The target chain ends in a phenylalanine, a broad, greasy ring carried on a short loop beside a long helix studded with methionines. An exposed aromatic at the tip of a chain is an obvious feature for a binder to cover, and the methionines next to it offer flexible, oily surface. The target is the nucleoid-associated protein DD381_08185 from Lentisphaerota, and the binder is a small helical protein of 86 residues.

Target sequence: MFGKMGEMGGMLKKVYEMKKDMEKIKEELLNSEVKGSFGASVEVIATGGMKLKSIKIAPEIIKQGNTQEVEDMVLSAVNNALEEAKKMAQSKMSVLTGGINIPGLF

Starting binder sequence: SAREALERLRRETRDAAEELARETDNPSLRDALEALAEDVSDPHSTELEARIDQLARRIENGHLTEAAIRVLAYLYLFHYWKPYVQ

Backbone model:
Amino acid sequence: MFGKMGEMGGMLKKVYEMKKDMEKIKEELLNSEVKGSFGASVEVIATGGMKLKSIKIAPEIIKQGNTQEVEDMVLSAVNNALEEAKKMAQSKMSVLTGGINIPGLF
Amino acid sequence: SAREALERLRRETRDAAEELARETDNPSLRDALEALAEDVSDPHSTELEARIDQLARRIENGHLTEAAIRVLAYLYLFHYWKPYVQ
């Protein structure tokens, strides 16, 4: 006899499916790359999981000898890359969950 | 914003867990829910998933109600969203 208990089992299964989908998105993000830059002077590559992979600085900027300017450019490029990673993650999770709402439970 | 949505989710998760803890007759479930409600405000997240998984098994095995399932959904959603909006 199916009834309230079967309905509750179905709701619980949806929660487990949501968890599985989020785990899959997390793995996709760890395997994805995003780029941040400061013009042509600095390029930063990060994963969608917000781990930095590389930083490349144009030699011309280093030759100018202004350490503070180089540090500021690198910080800007790193922050840009991390912001792109956050956007990617939020976009993927928003498609899955419709934002922060709990689909199918209310 | 995503940050505001996460803070609302955090509050809703904590409130739902606390409410269920107050309503249940099961001391073990109450203790787990109270601990999880407190953990929701804690920045360490690696232990949180294991505790949520344990709660899920308890709910499935002896407390399969709509309220418990909602709390479980809030906890998983908060756990997986948290790293990407802080």
């Amino acid at each position: 006899m199916f009834g309230k208990m079967g309905e509750m089992g179905g709701m619980l299964k949806k929660v487990y499916e949501m968890k599985k989908d989020m785990e899959k998105i997390k793995e996709e993000l760890l395997n994805s790359e995003v780029k941040g830059s400061f013009g042509a002077s600095v390029e930063v590559i990060a994963t969608g999981g917000m781990k930095l992979k590389s930083i490349k600085i144009a030699p011309e900027i280093i030759k100018q000898g202004n350490t503070q300017e180089v540090e500021d450019m690198v910080l800007s490029a790193v922050n840009n890359a991390l912001e792109e990673a956050k956007k990617m993650a939020q976009s993927k999770m928003s498609v899955l969950t419709g934002g922060i709402n709990i689909p199918g439970l209310f | 914003s995503a940050r505001e949505a996460l803070e609302r989710l955090r509050r809703e998760t904590r409130d739902a867990a606390e409410e269920l803890a107050r309503e249940t007759d099961n001391p073990s479930l109450r203790d787990a829910l109270e601990a999880l409600a407190e953990d929701v405000s804690d920045p360490h997240s690696t232990e949180l998933e294991a505790r949520i998984d344990q709660l899920a098994r308890r709910i499935e095995n002896g407390h399969l109600t709509e309220a418990a399932i909602r709390v479980l959904a809030y906890l998983y959603l908060f756990h997986y969203w948290k790293p990407y909006v802080q």

That final phenylalanine is F106. It follows I102, P103, G104 and L105 in the loop, while M8, M11, L12, V15, Y16, M18, K19, M22 and E23 line the neighboring helix. A second stretch of the target, around A89, Q90 and M93, borders the site. The starting binder meets this surface mostly with its helices 3 and 4. The structures and outcomes below are all computed, not measured: each effect on binding is a calculation, drawn from how a structure prediction model rated the interface.

The first step joined three edits, D53Q + R70F + Y74M. In the starting design, the binder's D53, on helix 3, formed a salt bridge with the target's K19, while R70 and Y74, both on helix 4, lay against F106. Computed binding went down sharply, so the starting design stayed the parent sequence. The model gave no trustworthy placement for the variant, so its new contacts cannot be read. F70 and M74 are both greasy enough to suit F106 on paper; the contacts do not show which edit did the harm.

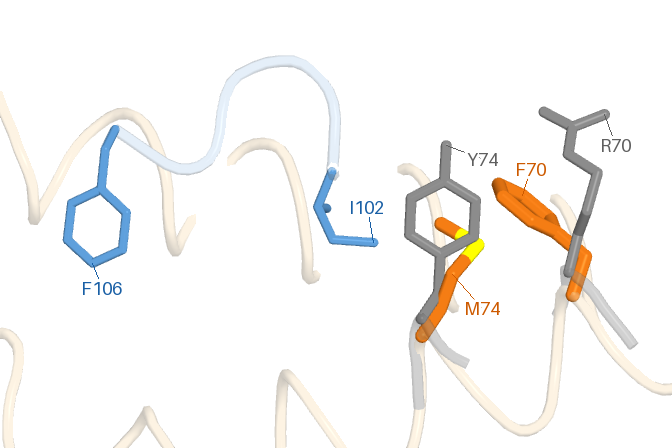
Close-up of R70F and Y74M near the target's I102 and F106, with the old side chains in gray, the new ones in orange and the target's residues in blue. Throughout, dashed lines are the polar contacts of just the one model drawn; a bond that most other predictions lack is treated as absent in the text.

The next step was A56P + Y76H + L77N. A56, on helix 3, touched the target's Y16. On helix 4, Y76 covered V15 and K19, and L77 sat among M18, M22 and I100. Predicted binding was far weaker, and the parent sequence was kept. Again no reliable pose emerged. One likely contributor is N77, which would put a polar amide where leucine had met oily side chains, though the three edits cannot be separated.

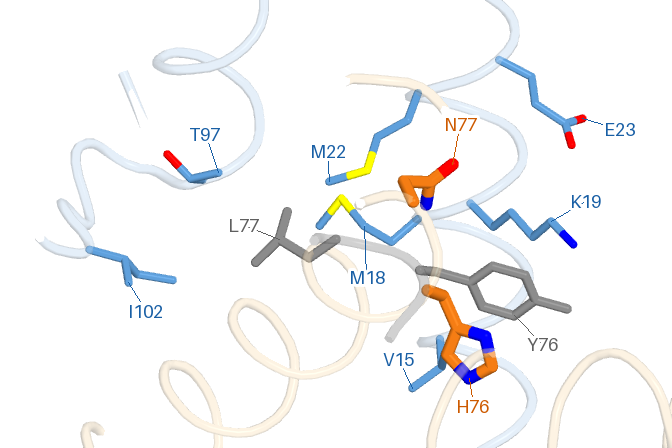
Close-up of Y76H and L77N, with the target's V15, M18, K19, M22, E23, T97 and I102.

Step three paired N26S with V85F. Both positions are in binder loops, and neither N26 nor V85 had a steady contact with the target. Computed binding went up, and both edits were carried into the parent sequence. Yet S26 and F85 made no steady contact either. The gains appeared elsewhere: the binder's L9 reached F106, E49 lay along K19, and A73 met L105. Why these two edits would bring that about is not visible in the contacts, nor is the share owed to each.

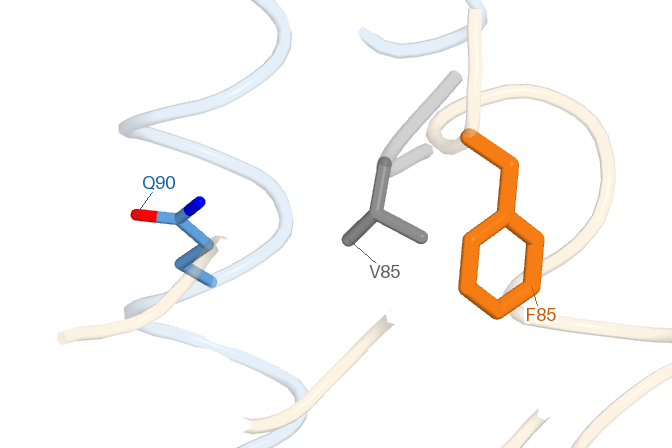
Close-up of V85F beside the target's Q90.

L9G + A73G came next. L9, on helix 1, now rested on F106, and A73, on helix 4, on V15 and L105. Predicted binding became much weaker, and the parent sequence did not change. G9 had no steady contact, and G73 only grazed V15, M18 and I102. The salt bridges from the binder's E49 and D53 to K19 vanished as well. Glycine has no side chain to bury, which probably explains the lost greasy contact, but the two edits were not tested apart.

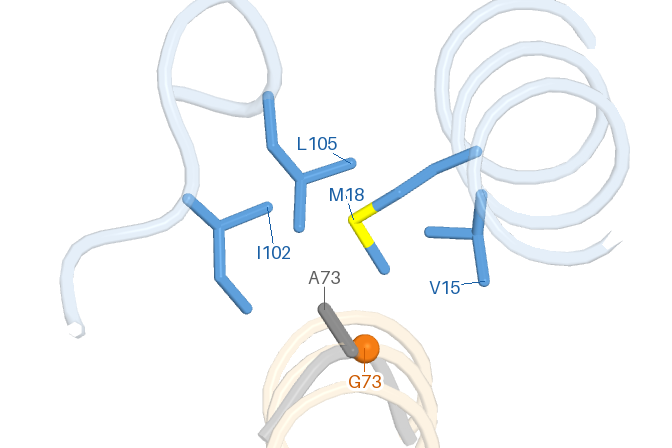
Close-up of A73G, with the target's V15, M18, I102 and L105.

The fifth step was A2P + R70Q + Y76I. A2, at the start of helix 1, made only slight contact with Q90; R70 leaned on G104; Y76 covered V15 and K19. Computed binding went up, and all three edits joined the parent sequence. P2 now sat firmly against Q90, Q70 lightly brushed P103, and I76 nestled against M18 and K19. Nearby, I52 gained contact with K19, I59 with L12, and Y84 with L29, while D53 lost its salt bridge to K19, E49 its packing there, and E60 its contact with L12. I76 is wholly nonpolar and so suits M18, a plausible part of the gain, though the credit remains shared.

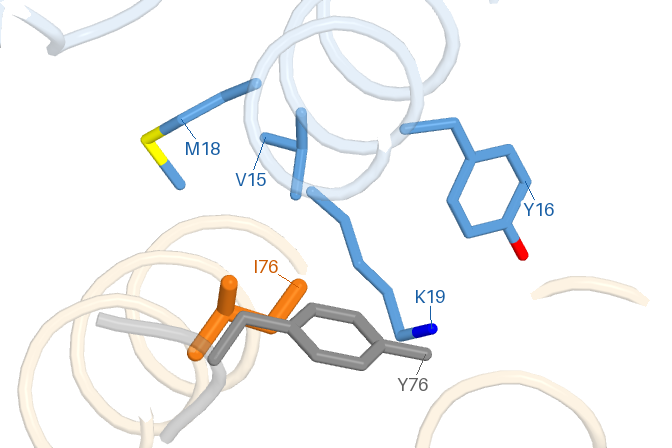
Close-up of Y76I, with the target's V15, Y16, M18 and K19.

Two helix 4 positions changed in the following step, I76Y + Y80D. The first edit restored the starting design's tyrosine in place of I76, which touched M18 and K19. The second replaced Y80, which covered M22, E23 and M93 and hydrogen-bonded to E23. Predicted binding dropped a long way, so I76 and Y80 stayed. No dependable pose was returned. D80 would swap a broad ring for a small, negatively charged group near the target's own negative E23, a likely source of trouble.

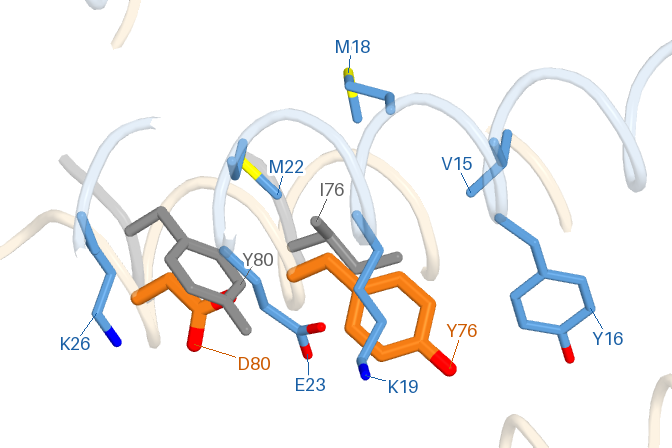
Close-up of I76Y and Y80D, with the target's V15, Y16, M18, K19, M22, E23 and K26.

E12W + A56L + L72I followed. E12, on helix 1, just grazed G104; A56 touched Y16; L72, on helix 4, lay against V15. Computed binding went down heavily, and the parent sequence stood. Here a pose was available, and it looked busy: W12 covered I102, P103, G104 and L105, L56 reached Y16 and K19, and I72 kept V15. D53 also regained its salt bridge with K19. Against that, P2 lost Q90, E49 lost its salt bridge with K19, and I69 lost L12. These exchanges do not fully account for so large a fall, and they show that added contact alone need not help.

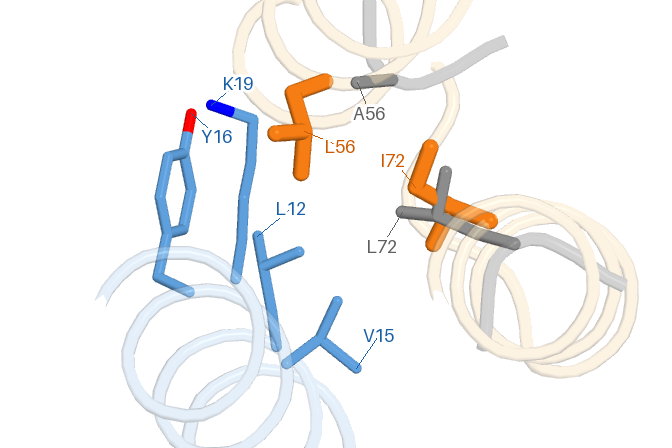
Close-up of A56L and L72I, with the target's L12, V15, Y16 and K19.

In the next step, A56L was paired with L64W. A56 still touched Y16, and L64, in the loop before helix 4, sat on M8 and L12. Predicted binding was again far weaker, and neither edit was kept. L56 held Y16, and W64 held M8 and L12 while adding G9. The losses lay elsewhere: the E49 salt bridge with K19, A73 against V15, and F85 against M93. The larger side chains may have shifted the binder slightly, at the expense of those contacts.

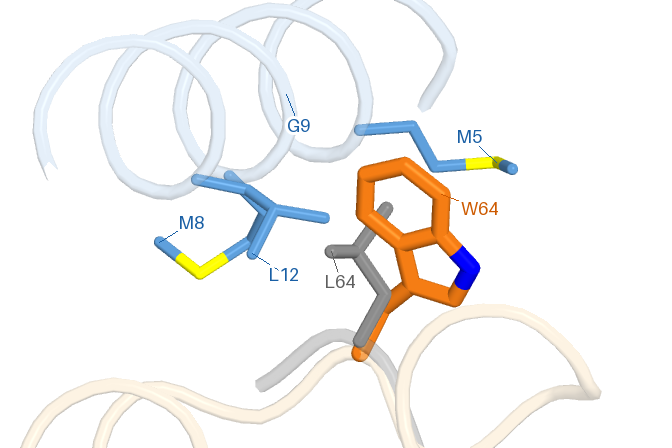
Close-up of L64W, with the target's M5, M8, G9 and L12.

E12D + L72I + Y80S was the ninth step. E12 made its faint contact with G104, L72 met V15, and Y80 covered M22, E23 and M93 with a hydrogen bond to E23. Computed binding went down by a large margin, leaving the parent sequence in place. The pose could not be trusted. Serine is far too small to replace the surface of Y80's ring, which may be part of the reason.

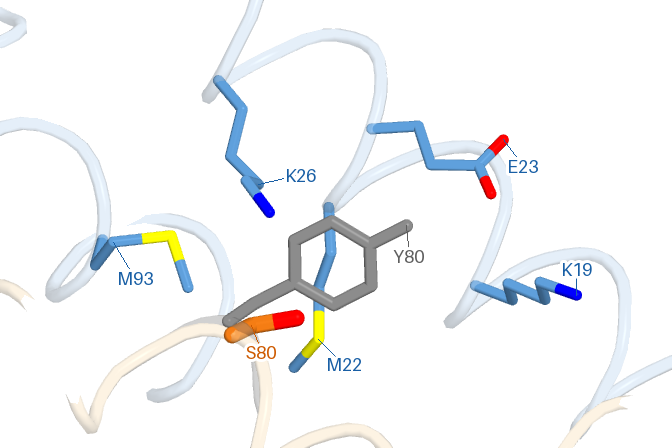
Close-up of Y80S, with the target's K19, M22, E23, K26 and M93.

A single edit came next, I69W. I69, on helix 4, fitted against M8, M11 and L12. Predicted binding was much weaker, and I69 was retained. No confident placement survived, but this time the loss belongs to one edit. Tryptophan is much bulkier than isoleucine, and probably too large for the space between helix 4 and these residues.

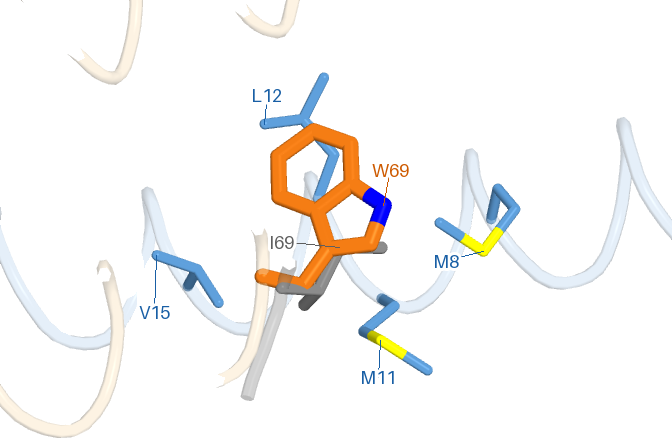
Close-up of I69W, with the target's M8, M11, L12 and V15.

E66P, the edit of step eleven, lies near the beginning of helix 4, where E66 rested on M8. Computed binding held level, and the parent sequence kept its glutamate. P66 rested on M8 too. The contact with this oily residue evidently did not require E66's charge.

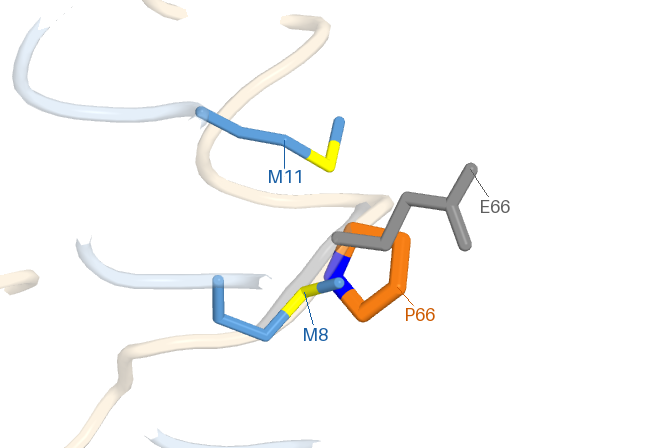
Close-up of E66P, with the target's M8 and M11.

E12D was then tried alone, at the helix 1 position where E12 only skimmed G104. Predicted binding was essentially unchanged, and the edit was not carried forward. D12 had no steady contact. The shorter acid gave up very little, which also makes E12D an unlikely cause of the large fall in step nine.

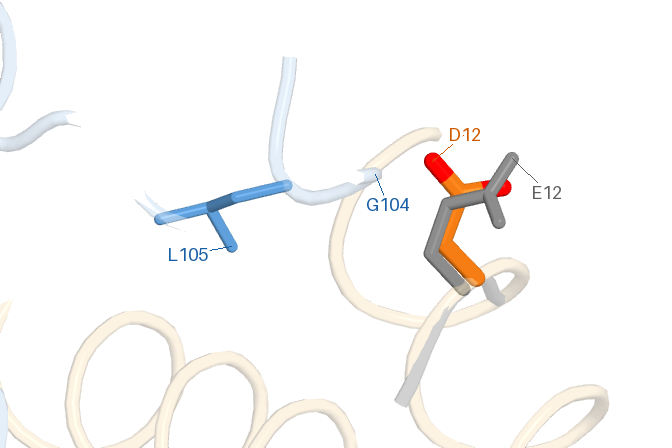
Close-up of E12D, with the target's G104 and L105.

Step thirteen combined P2A + E49Q + L72F. P2 sat against Q90, and L72 against V15. E49, on helix 3, formed a salt bridge with K19 despite lying near the like-charged E23. Computed binding fell steeply, and all three parent residues stayed. With no reliable pose, the cause is uncertain; Q49, being neutral, could not keep the salt bridge to K19, which may have contributed.

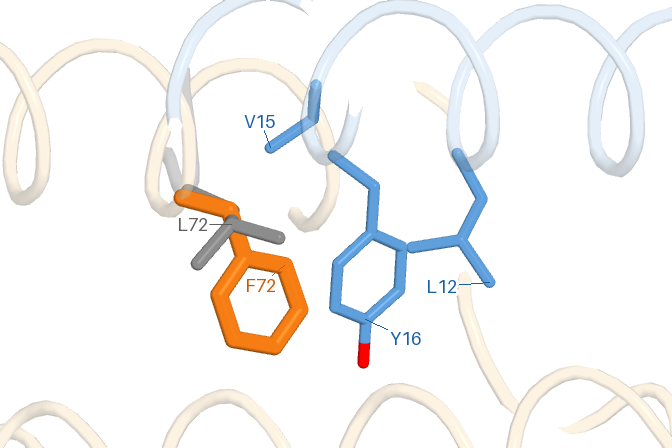
Close-up of L72F, with the target's L12, V15 and Y16.

The next combination was R8N + L72A + Y84R. R8, on helix 1, had no steady contact, and L72 met V15. Y84, in the loop after helix 4, covered L29, M50, A89 and M93, and its backbone hydrogen-bonded to Q90. Predicted binding was far weaker, and the parent sequence was unchanged. The pose was not dependable. R84 would bring a charge to a largely greasy patch, a plausible part of the loss alongside the trimmed L72.

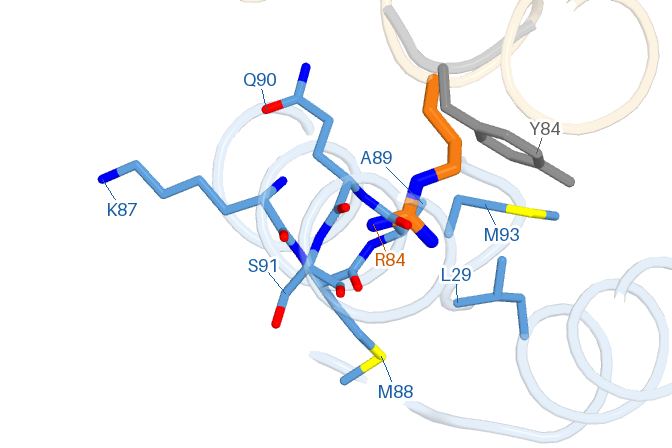
Close-up of Y84R, with the variant laid onto the earlier design's pose, and the target's L29, K87, M88, A89, Q90, S91 and M93.

Y74K was a lone edit on helix 4. Y74 touched I102 and L105, and its side chain hydrogen-bonded to the backbone of P103. Computed binding went up, and K74 entered the parent sequence. The lysine's side chain hydrogen-bonded to the backbone of G104 and L105. Meanwhile Q70 gained M11, L77 gained L105 and F106, and Y80 lost M93. A long, polar side chain seems well suited to this stretch of exposed loop backbone.

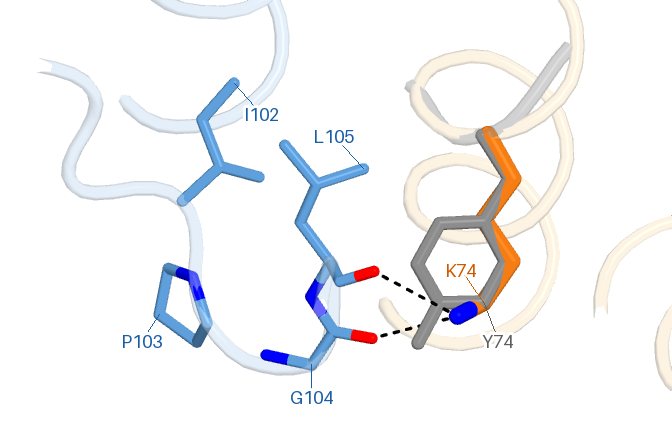
Close-up of Y74K, with the target's I102, P103, G104 and L105.

The same position changed again in the following step, K74H, which put those hydrogen bonds to G104 and L105 at stake. Predicted binding became much weaker, so K74 stayed. H74 lay against I102 but made no hydrogen bond to the loop. L77 picked up M18 and M22, while Q70 lost M11, G104 and its hydrogen bond to the backbone of P103. Histidine is shorter than lysine, and the lost polar contacts with the loop probably outweighed the greasy ones gained.

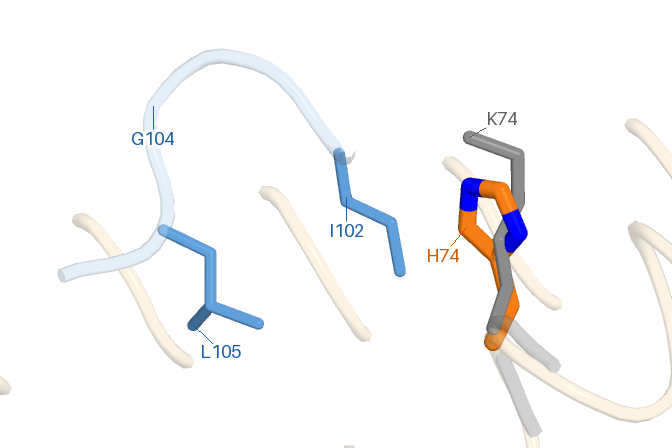
Close-up of K74H, with the target's I102, G104 and L105.

E66P was tried once more, now beside K74. E66 touched M8 and M11 in this parent sequence. Computed binding was again about the same, and E66 remained. P66 kept M8 but not M11, so that extra contact appears to count for little.

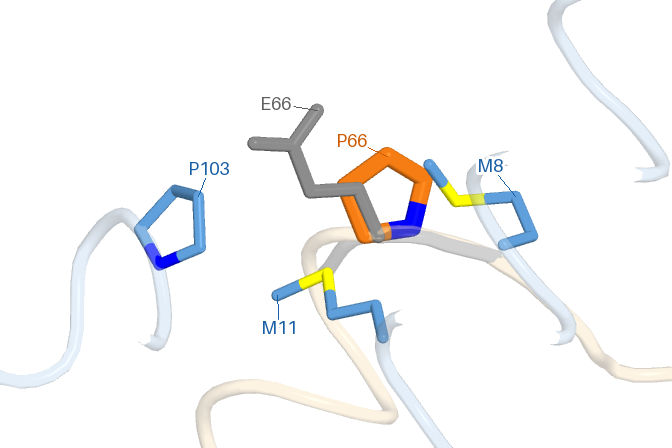
Close-up of E66P in the later parent sequence, with the target's M8, M11 and P103.

That was the last step. The best design overall is the parent sequence left by Y74K, which carries N26S, V85F, A2P, R70Q, Y76I and Y74K. Its predicted binding is far stronger than that of the starting design.

Final binder sequence: SPREALERLRRETRDAAEELARETDSPSLRDALEALAEDVSDPHSTELEARIDQLARRIENGHLTEAAIQVLAKLILFHYWKPYFQ

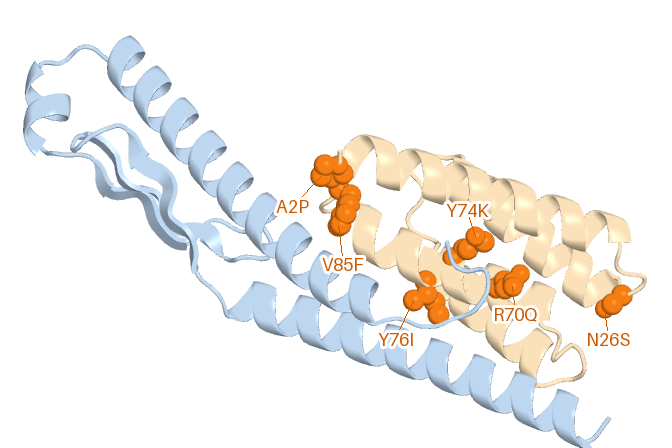
The whole final complex, with the target in pale blue, the binder in pale orange, and the side chains that differ from the start shown as orange spheres.

What the predictions favor for this target is a greasy helix face with a few well-placed polar groups. The clearest lessons come from single edits. Position 69 wants a medium-sized nonpolar side chain against M8, M11 and L12, and tryptophan is to be avoided. Position 74 wants a side chain that can hydrogen-bond to the loop backbone around P103, G104 and L105; lysine did this best, and histidine lost it. Positions 12 and 66 are tolerant: aspartate at the first and proline at the second changed little.

Other lessons come from edits made together and deserve more caution. Leucine at 72, facing V15, looks worth keeping, since isoleucine, phenylalanine and alanine each appeared only in combinations that fell far. Tyrosine at 80, reaching M22 and E23, and tyrosine at 84, covering L29, M50, A89 and M93, look valuable, so small or charged replacements there are poor bets. Small alanines at 56 and 73, leucine at 64 and 77, and isoleucine at 76 also fit the predicted interface. A negative charge at 49 suits K19, but further acid near E23 is a risk. Above all, a bulky residue that adds contacts in one place can still accompany weaker predicted binding if the rest of the interface gives way.